# An antibody Fv against an Spx/MgsR family regulator

The target is an Spx/MgsR family RNA polymerase-binding regulatory protein from Sphingobacteriaceae: MKAKIFGIPNCNSVKKARTWLKDNNIEEDFHDFKKMGIDREHLKKWTAEFGWESVLNRKGTTWRNLDQTVKDKVVDEDSAINLMLENTSAIKRPVVESKKGNTIGYDESIFETTYL

The starting Fv, its heavy (H:) and light (L:) chains each numbered sequentially: VH: EVKLHQSGAELVNPGASVKISCKAPGYDDDDQRVEWVKQRPGHGLEWIGEIDLDDGKTNYNEKFKDKATFTADTSSNTAYMQLSSLTSDDSAVYYCAKIRDLYWGQGTTVTVSS VL: DIELTQSPSSMYASLGERVTITCKASQDVSNRLNWFQQKPGKSPKTLIYHADKLVDGVPSRFSGSGSGQDYSLIISSLEFEDMGIYYCLQDKKLPWTFGGGTKLELK

A model of the two together, with the target as the first chain:
Amino acid sequence: MKAKIFGIPNCNSVKKARTWLKDNNIEEDFHDFKKMGIDREHLKKWTAEFGWESVLNRKGTTWRNLDQTVKDKVVDEDSAINLMLENTSAIKRPVVESKKGNTIGYDESIFETTYL
Amino acid sequence: EVKLHQSGAELVNPGASVKISCKAPGYDDDDQRVEWVKQRPGHGLEWIGEIDLDDGKTNYNEKFKDKATFTADTSSNTAYMQLSSLTSDDSAVYYCAKIRDLYWGQGTTVTVSS
Amino acid sequence: DIELTQSPSSMYASLGERVTITCKASQDVSNRLNWFQQKPGKSPKTLIYHADKLVDGVPSRFSGSGSGQDYSLIISSLEFEDMGIYYCLQDKKLPWTFGGGTKLELK
Repeated sequence: MKAKIFGIPNCNSVKKARTWLKDNNIEEDFHDFKKMGIDREHLKKWTAEFGWESVLNRKGTTWRNLDQTVKDKVVDEDSAINLMLENTSAIKRPVVESKKGNTIGYDESIFETTYL
Repeated sequence: EVKLHQSGAELVNPGASVKISCKAPGYDDDDQRVEWVKQRPGHGLEWIGEIDLDDGKTNYNEKFKDKATFTADTSSNTAYMQLSSLTSDDSAVYYCAKIRDLYWGQGTTVTVSS
Repeated sequence: DIELTQSPSSMYASLGERVTITCKASQDVSNRLNWFQQKPGKSPKTLIYHADKLVDGVPSRFSGSGSGQDYSLIISSLEFEDMGIYYCLQDKKLPWTFGGGTKLELK
């Protein structure tokens, strides 16, 4: 099985996820949000599966530092996707994709249930 | 709470260089930018610039572009600022800060001997 | 560069007094205006961010107001521990710039 993992390599949650995949002999390709960005099709897929409110991190520094007028415009899937295209640091990370299923964020028990 | 920890005070000769470190423990934060700020005794605060610890991207205040050089070690979450060609005007307390996260380092005093 | 002008540059006030410190920007900063307190020999401490948002753990006697180019820090009832220097900072446009500071002394 091969997984695709999206995030920022220095983020602790991403490091934990990559270590778990390696320790369980799961080959992975890493997508670095800062170097490669993300396209609308990936965000549409993730927001359709998880809901835009779960994909958009509104508890972090990126969201807190946005102007209030920008934050007020985020009211649905389309507006959340537009914001995340311009602010990839606001995407909850890691996102992991595989044939066995997709996950958002790192949780060891969810990884075990999903990928083992 | 995350705390920024800076390297200790420096006493240096005119014309020399100094390198100040600023360690941010491995905190799972979606913003990894670190600001550098200068404060001379009896003077206000000046923003020197910033570095992103994730990708090393920098923004410099034009006033300091030829004075300060930022680097980062992403594996240790440590930002560095090198000050070159030191003069008495460079004697100051230098702060690192994560201003967007509302944290300041303890400051590093640089004294350029006369 | 956006210039921030703080007023007054220094002041004396009595315990329990309402204190107002102002910060005027040379152009609109769209509430990207922050307030810091610095006590002698200490690093700055953020009190207010984005004009009017109180940092967790800062006493509720502190508040911020304003919009556009004109901003204020307010201490509703001055306490002895509020002595120090107060700075504003705009984070709307690079380079970020600070006000000149306001030294607050108790009578």

Every structure and change in binding here is a computed prediction, unconfirmed by measurement.

## The first heavy-chain loop

Trial 1 makes the replacements H:Y27V and H:Q32N in CDR-H1. The tyrosine only grazes target N12, and the glutamine has no lasting contact. Does the pair make the association less stable?

Prediction: No, it becomes more stable, and this variant becomes the parent, the design that the next trial builds on. H:V27 still grazes N12, and H:N32 brushes target N10. Such faint contacts do not explain the gain.

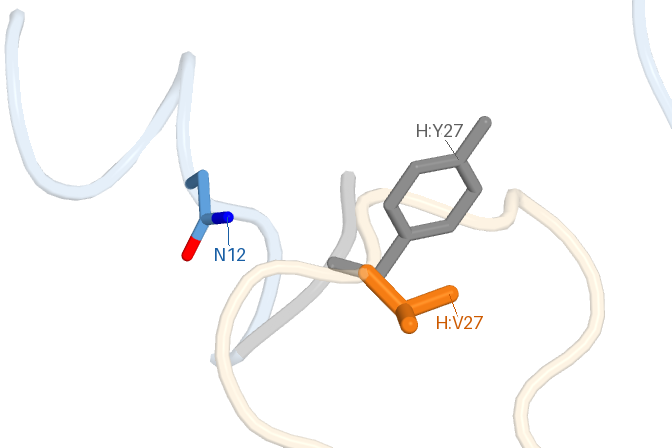
H:Y27V beside target N12, with the old side chain gray, the new one orange and target residues blue. In every panel, a dashed line is a polar contact in that particular model; a bond that most other predictions lack is treated as absent in the text.

Trial 2 combines H:D28N, H:N32Q, H:V34I and L:L94K. H:D28 rests against target N12 and hydrogen-bonds to its backbone, H:N32 brushes N10, and the other two hold nothing on the target. If only better binders are worth making, does this one qualify?

Prediction: It doesn't; binding drops sharply, and the complex cannot be modelled with confidence. Neutralizing H:D28 may weaken its bond to the backbone, but any of the four replacements could be responsible.

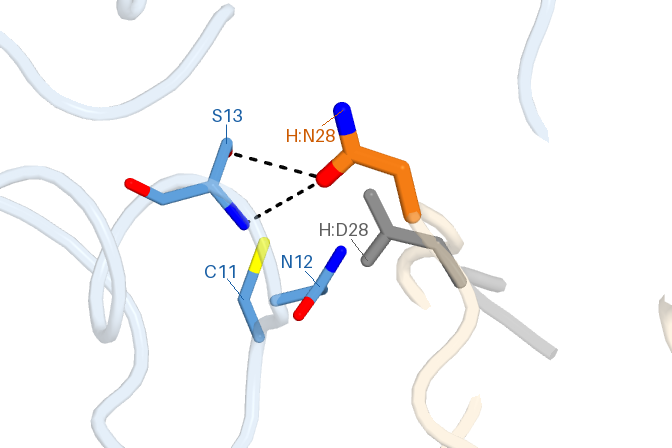
H:D28N near target C11, N12 and S13.

## Around target T61, R64 and N65

Trial 3 tries H:R100T and H:L102Y in CDR-H3. H:R100 hydrogen-bonds through its backbone to target R64 and N65 and lies against N65, while H:L102 just reaches R64. What is the verdict: tighter, looser or the same?

Prediction: Much looser, with no reliable placement of the binder. A short, branched threonine may be unable to cover N65 as arginine does, though the tyrosine's part is unknown.

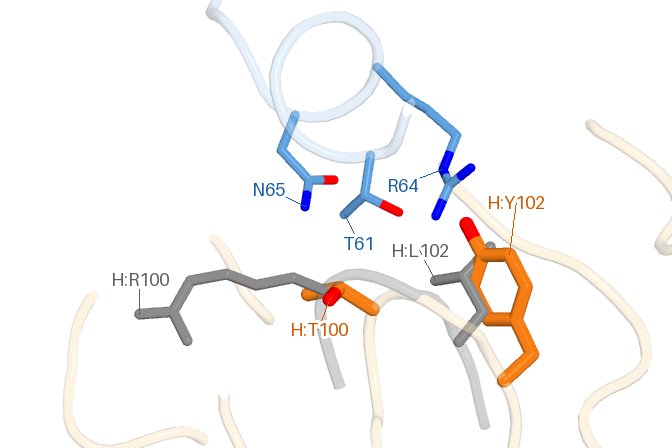
H:R100T and H:L102Y with target T61, R64 and N65.

Trial 4 pairs H:D101N with the framework replacement L:Y49Q. The aspartate sits against target T61, hydrogen-bonds to it and forms a salt bridge with R64, which the tyrosine also leans on. Does the pair impair binding?

Prediction: No, binding improves, and this is the new parent. H:N101 keeps both T61 contacts but gives up the salt bridge, and L:Q49 hydrogen-bonds to R64. H:D29 also engages T61 more fully, including its backbone, while H:D30 eases off that residue. A neutral amide may sit more comfortably beside this acidic loop, although neither replacement is tested alone.

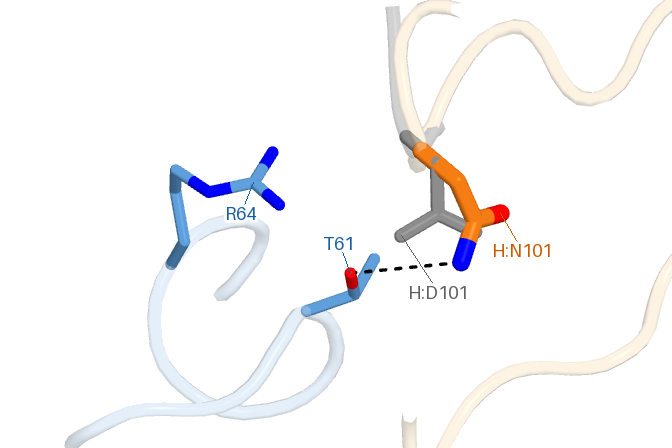
H:D101N with target T61 and R64.

Trial 5 restores two tyrosines, H:V27Y and L:Q49Y, and adds L:K92E and L:L94F in CDR-L3. In this parent, H:V27 shares a backbone-to-backbone hydrogen bond with target N12, L:Q49 bonds to R64, and the CDR-L3 pair has no lasting contact. Is the association destabilized?

Prediction: No, stability is about the same, so the parent stays. H:Y27 trades the N12 bond for packing against target N10 and C11, and the backbone of H:T74 gains a bond to N10. L:Y49 leans on R64, and the CDR-L3 pair stays uninvolved. These exchanges may simply balance.

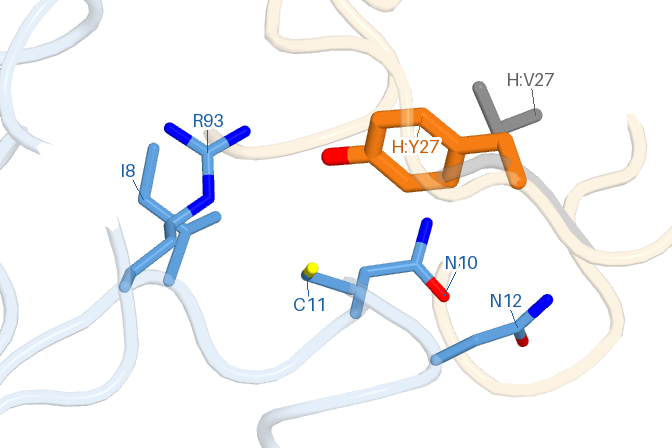
H:V27Y among target I8, N10, C11, N12 and R93.

Trial 6 brings H:G26Y and H:R100V. The glycine skims target N12, and the arginine has its backbone bonds to R64 and N65 and its packing against N65. Does this variant qualify as an improvement?

Prediction: It doesn't; binding goes down. H:Y26 lies against target N10 and C11 and bonds to N12 through its backbone, and H:D28 gains contacts with C11 and N12. H:V100 touches T61 and N65 but lacks arginine's bonds, while H:V27 loses its bond to N12 and H:D29 both of its bonds to T61. The added packing apparently cannot repay those losses.

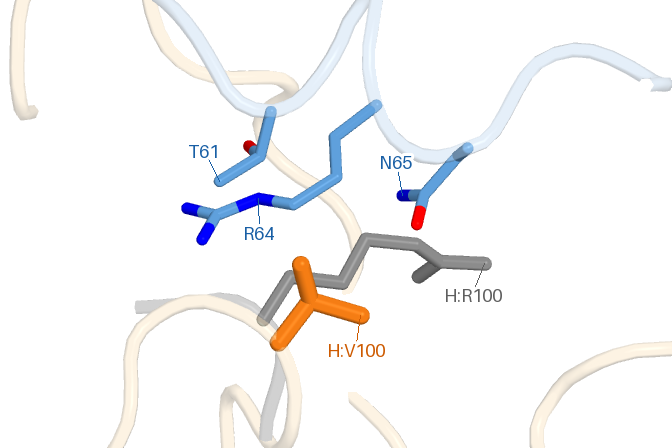
H:R100V with target T61, R64 and N65, the old binder laid onto the new pose.

Trial 7 joins H:V27Y to H:R100G. The valine has its backbone bond with target N12, and the arginine holds R64 and N65. Tighter, looser or the same?

Prediction: Much looser. H:Y27 keeps the N12 bond and adds packing against N10 and C11, and H:D30 settles against target T61. But H:G100 holds nothing, and H:N101 loses its bond to T61. Since H:V27Y is tolerated in trial 5, suspicion falls on the glycine, which removes a side chain and may let CDR-H3 flex.

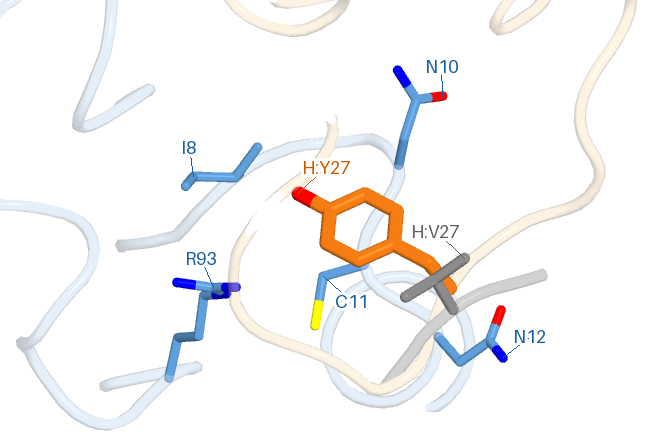
H:V27Y with target I8, N10, C11, N12 and R93.

## The heavy-chain aspartates and their neighbours

Trial 8 makes H:D28S, H:D29S, H:D55N and H:N101D. H:D28 now only grazes target N12, and H:D55 in CDR-H2 rests on K34. H:D29 and H:N101 both touch and hydrogen-bond to T61, with H:D29 also bonding to its backbone. Is binding impaired?

Prediction: Yes, it is impaired. H:S29 keeps just one bond to T61, H:N55 draws back from K34, and H:S28 still grazes N12. H:D101 holds T61 without regaining the R64 salt bridge. H:D30 gains packing on T61, but H:V27 loses its N12 bond. Serine is shorter and uncharged, so a thinner hold on T61 is one plausible cause.

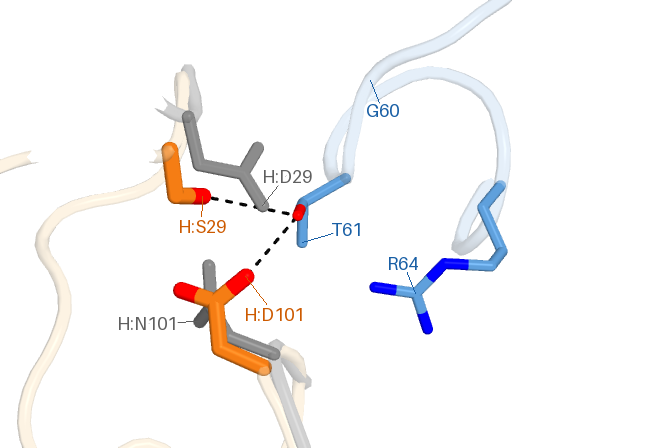
H:D29S and H:N101D with target G60, T61 and R64.

Trial 9 tests H:R33I in CDR-H1 and L:S30H in CDR-L1. Neither original residue keeps in contact with the target. Does the association become less stable?

Prediction: Yes, far less stable. The new residues do not engage the target either, yet H:D29 loses its whole hold on target T61. L:R32 gains packing against N65 and L:K92 a salt bridge with D67, evidently too little to compensate. The effect looks indirect: perhaps H:R33 helps shape its acidic loop, though the histidine cannot be cleared.

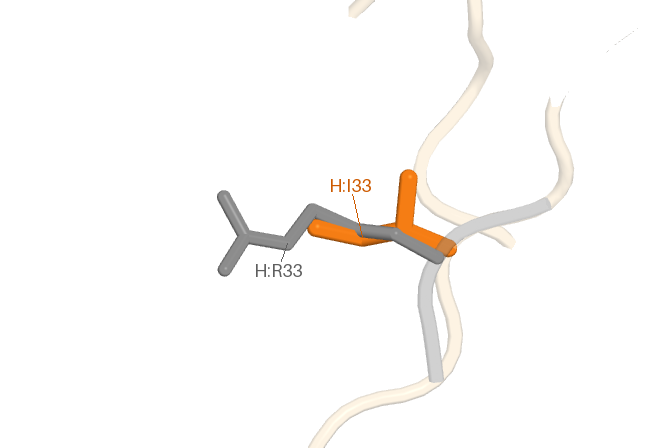
H:R33I, with no target residue close enough to be drawn.

Trial 10 introduces H:D28L, H:D31H, H:N32L and H:D52Y. H:D28 and H:N32 brush target N12 and N10 respectively, H:D31 sits against T61, and H:D52 forms a salt bridge with K34. On a budget reserved for better binders, does this one qualify?

Prediction: It doesn't; binding falls steeply, and no dependable pose emerges. Tyrosine cannot pair with the lysine's charge, and bulkier, less polar side chains probably suit this polar surface poorly. The blame cannot be divided among the four.

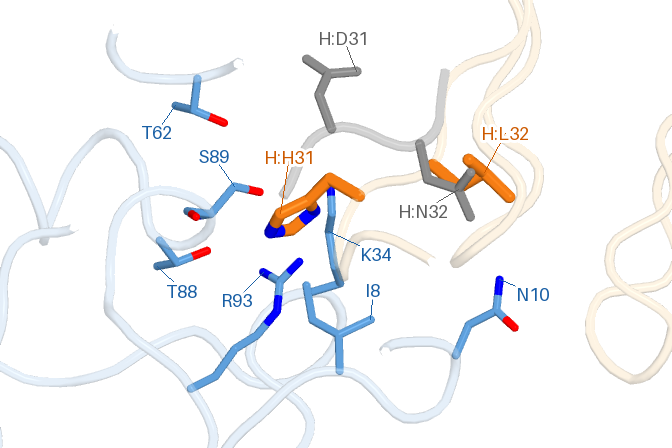
H:D31H and H:N32L near target N10, K34, T62 and R93, the variant laid onto the parent's pose.

Trial 11 offers H:D28T and H:D30E. H:D28 grazes target N12. H:D30 nestles against G60 and T62, hydrogen-bonding to the backbones of T61 and T62 and to the T62 side chain. What is the verdict on binding?

Prediction: Much looser. H:E30 touches T61 and bonds to its backbone but loses G60 and T62, and H:T28 merely skims N10, C11 and N12. H:D29 loses its bonds to T61, and H:V27 its bond to N12. Glutamate keeps the charge but adds a methylene, so this site probably needs aspartate's exact reach, although the threonine may contribute.

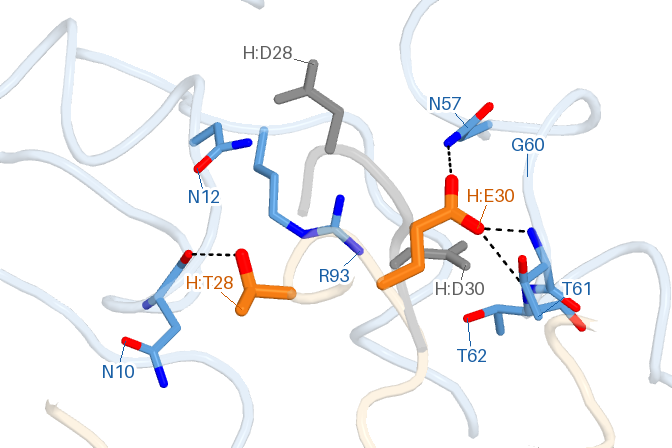
H:D30E and H:D28T near target N12, G60, T61 and T62.

## Across the heavy and light chains

Trial 12 combines H:L53F in CDR-H2 with L:Q49E. The leucine only just meets target N10, and the glutamine hydrogen-bonds to R64. Do these replacements impair binding?

Prediction: No, binding is left about as it was, and the parent is kept. L:E49 forms a salt bridge with R64, while H:F53 remains marginal at N10. The bonds from H:V27 to N12 and from H:N77 to N10 disappear, as does the packing of H:D29 against T61, which may cancel any benefit from the charge pair.

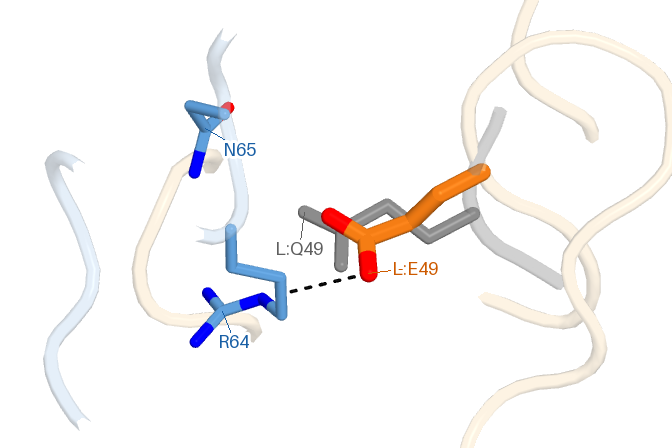
L:Q49E with target R64 and N65.

Trial 13 makes H:G26M and H:R100G. The glycine skims target N12, and the arginine bonds to R64 and N65 and covers the latter. Is the association less stable?

Prediction: Yes, much less, and the binder's position becomes uncertain. H:R100G has now accompanied a large loss with two different partners, which strengthens the inference that the arginine matters.

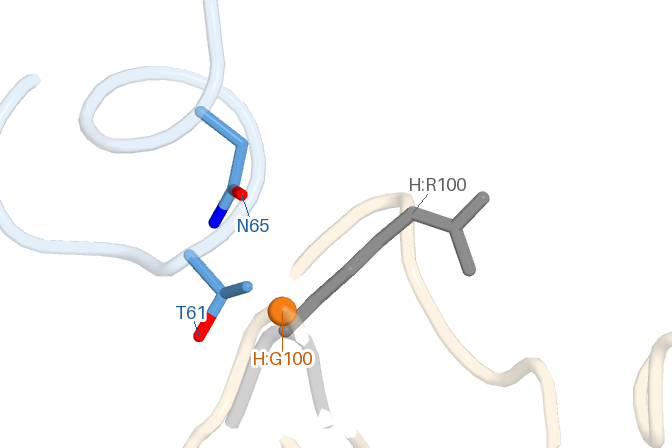
H:R100G with target T61 and N65, the variant laid onto the parent's pose.

Trial 14 carries H:G26R, H:L53I, H:L102I and L:R32Q. The three heavy-chain residues lightly touch target N12, N10 and R64, respectively. L:R32 hydrogen-bonds to the backbone of N65 and forms a salt bridge with D67. Does the set qualify as a gain in binding?

Prediction: It doesn't; binding goes far down, with no trustworthy model of the complex. Glutamine cannot supply the charge that pairs with D67, and arginine may crowd the space around H:G26. Neither explanation is tested separately.

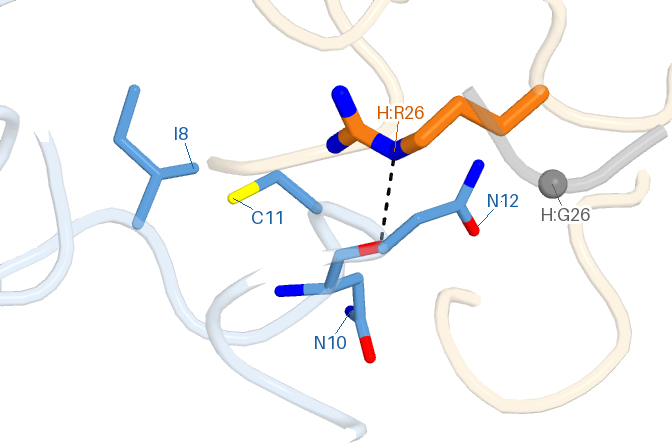
H:G26R near target I8, N10, C11 and N12.

Trial 15 places two leucines, H:D30L and H:R100L. The aspartate is hydrogen-bonded into the target's T61–T62 segment beside G60, and the arginine holds R64 and N65. Tighter, looser or unchanged?

Prediction: Much looser, and no convincing pose is found. Leucine resembles aspartate in shape, but its side chain accepts no hydrogen bonds, so it would likely leave the target's backbone unsatisfied. The arginine's removal may add to the damage.

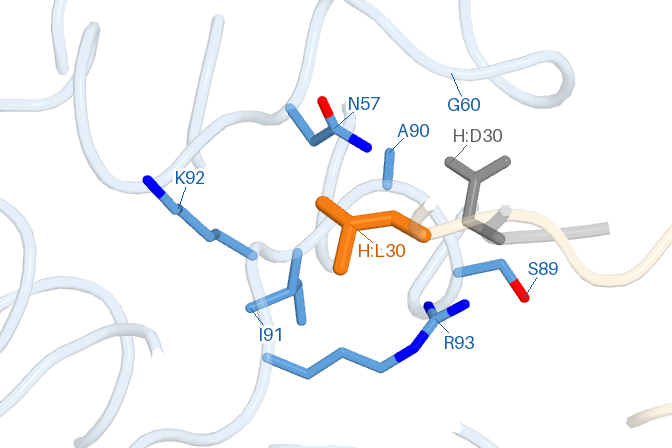
H:D30L among target N57, G60, S89, A90 and R93.

Trial 16 uses H:D55G and H:R100I. The aspartate rests against target K34, and the arginine again has its R64 and N65 contacts. Does binding suffer?

Prediction: Yes, severely, and the binder cannot be placed reliably. Isoleucine joins threonine, valine, glycine and leucine as substitutes for H:R100 that appear only in weaker designs. Losing an acid beside K34 could also count.

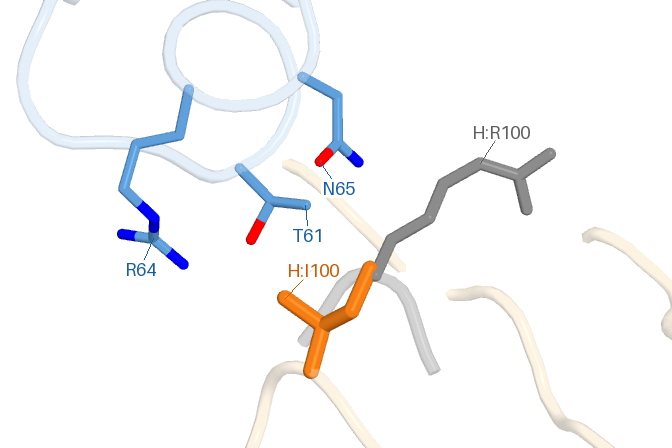
H:R100I with target T61, R64 and N65.

Trial 17 makes H:V34M, H:L102F, L:V29I and L:Q49Y. Neither valine has a lasting target contact, H:L102 just reaches target R64, and L:Q49 hydrogen-bonds to it. Do these replacements make the association less stable?

Prediction: No, it becomes more stable, and the variant is carried forward. H:F102 and L:Y49 both press against R64, while H:M34 and L:I29 stay clear of the target. The gain comes despite the loss of backbone bonds from H:V27 to N12 and from H:R100 to N65. Aromatic rings pack well against arginine, which offers a likely reason, though the other two replacements may help from within the Fv.

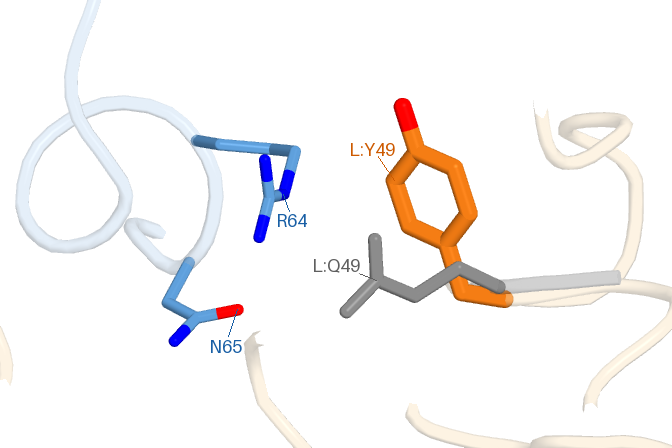
L:Q49Y with target R64 and N65.

## What the target wants

The best design comes from trial 17 and is predicted to bind far better than the start. It carries H:Y27V, H:Q32N, H:V34M, H:D101N, H:L102F and L:V29I, with L:Y49 restored.

Its sequence: VH: EVKLHQSGAELVNPGASVKISCKAPGVDDDDNRMEWVKQRPGHGLEWIGEIDLDDGKTNYNEKFKDKATFTADTSSNTAYMQLSSLTSDDSAVYYCAKIRNFYWGQGTTVTVSS VL: DIELTQSPSSMYASLGERVTITCKASQDISNRLNWFQQKPGKSPKTLIYHADKLVDGVPSRFSGSGSGQDYSLIISSLEFEDMGIYYCLQDKKLPWTFGGGTKLELK

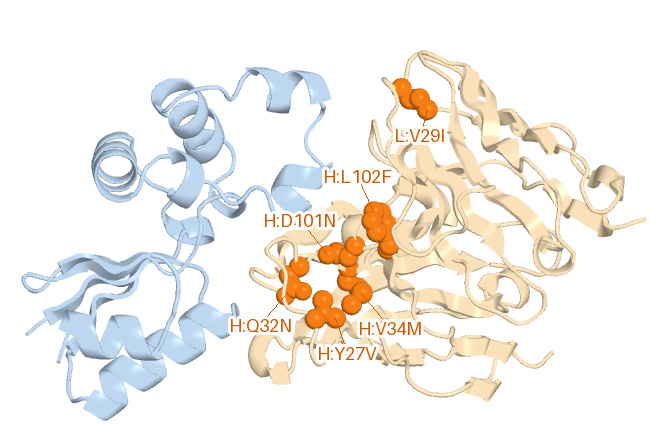
The final complex, target pale blue and binder pale orange, with side chains that differ from the start as orange spheres.

The predictions favor short polar side chains against target G60, T61 and T62: aspartates at H:D29, H:D30 and H:D31, supported by H:N101. At R64 they favor aromatic packing from H:F102 and L:Y49, with no salt bridge required. At N65 they favor keeping H:R100, L:H50 and L:R32, the last also pairing with D67. Target K34 is best met by the acids H:D52 and H:D54, and N10 by hydrogen bonds from H:D54 and the framework's H:N77.

Since every trial changes several residues, the warnings are inferences too. The predictions argue against replacing H:R100, lengthening H:D30 or making it hydrophobic, enlarging H:G26, and removing the charges that face K34 and D67. They also counsel care with residues away from the target, such as H:R33, because the hydrogen bonds to T61 can vanish even when no contacting residue is changed.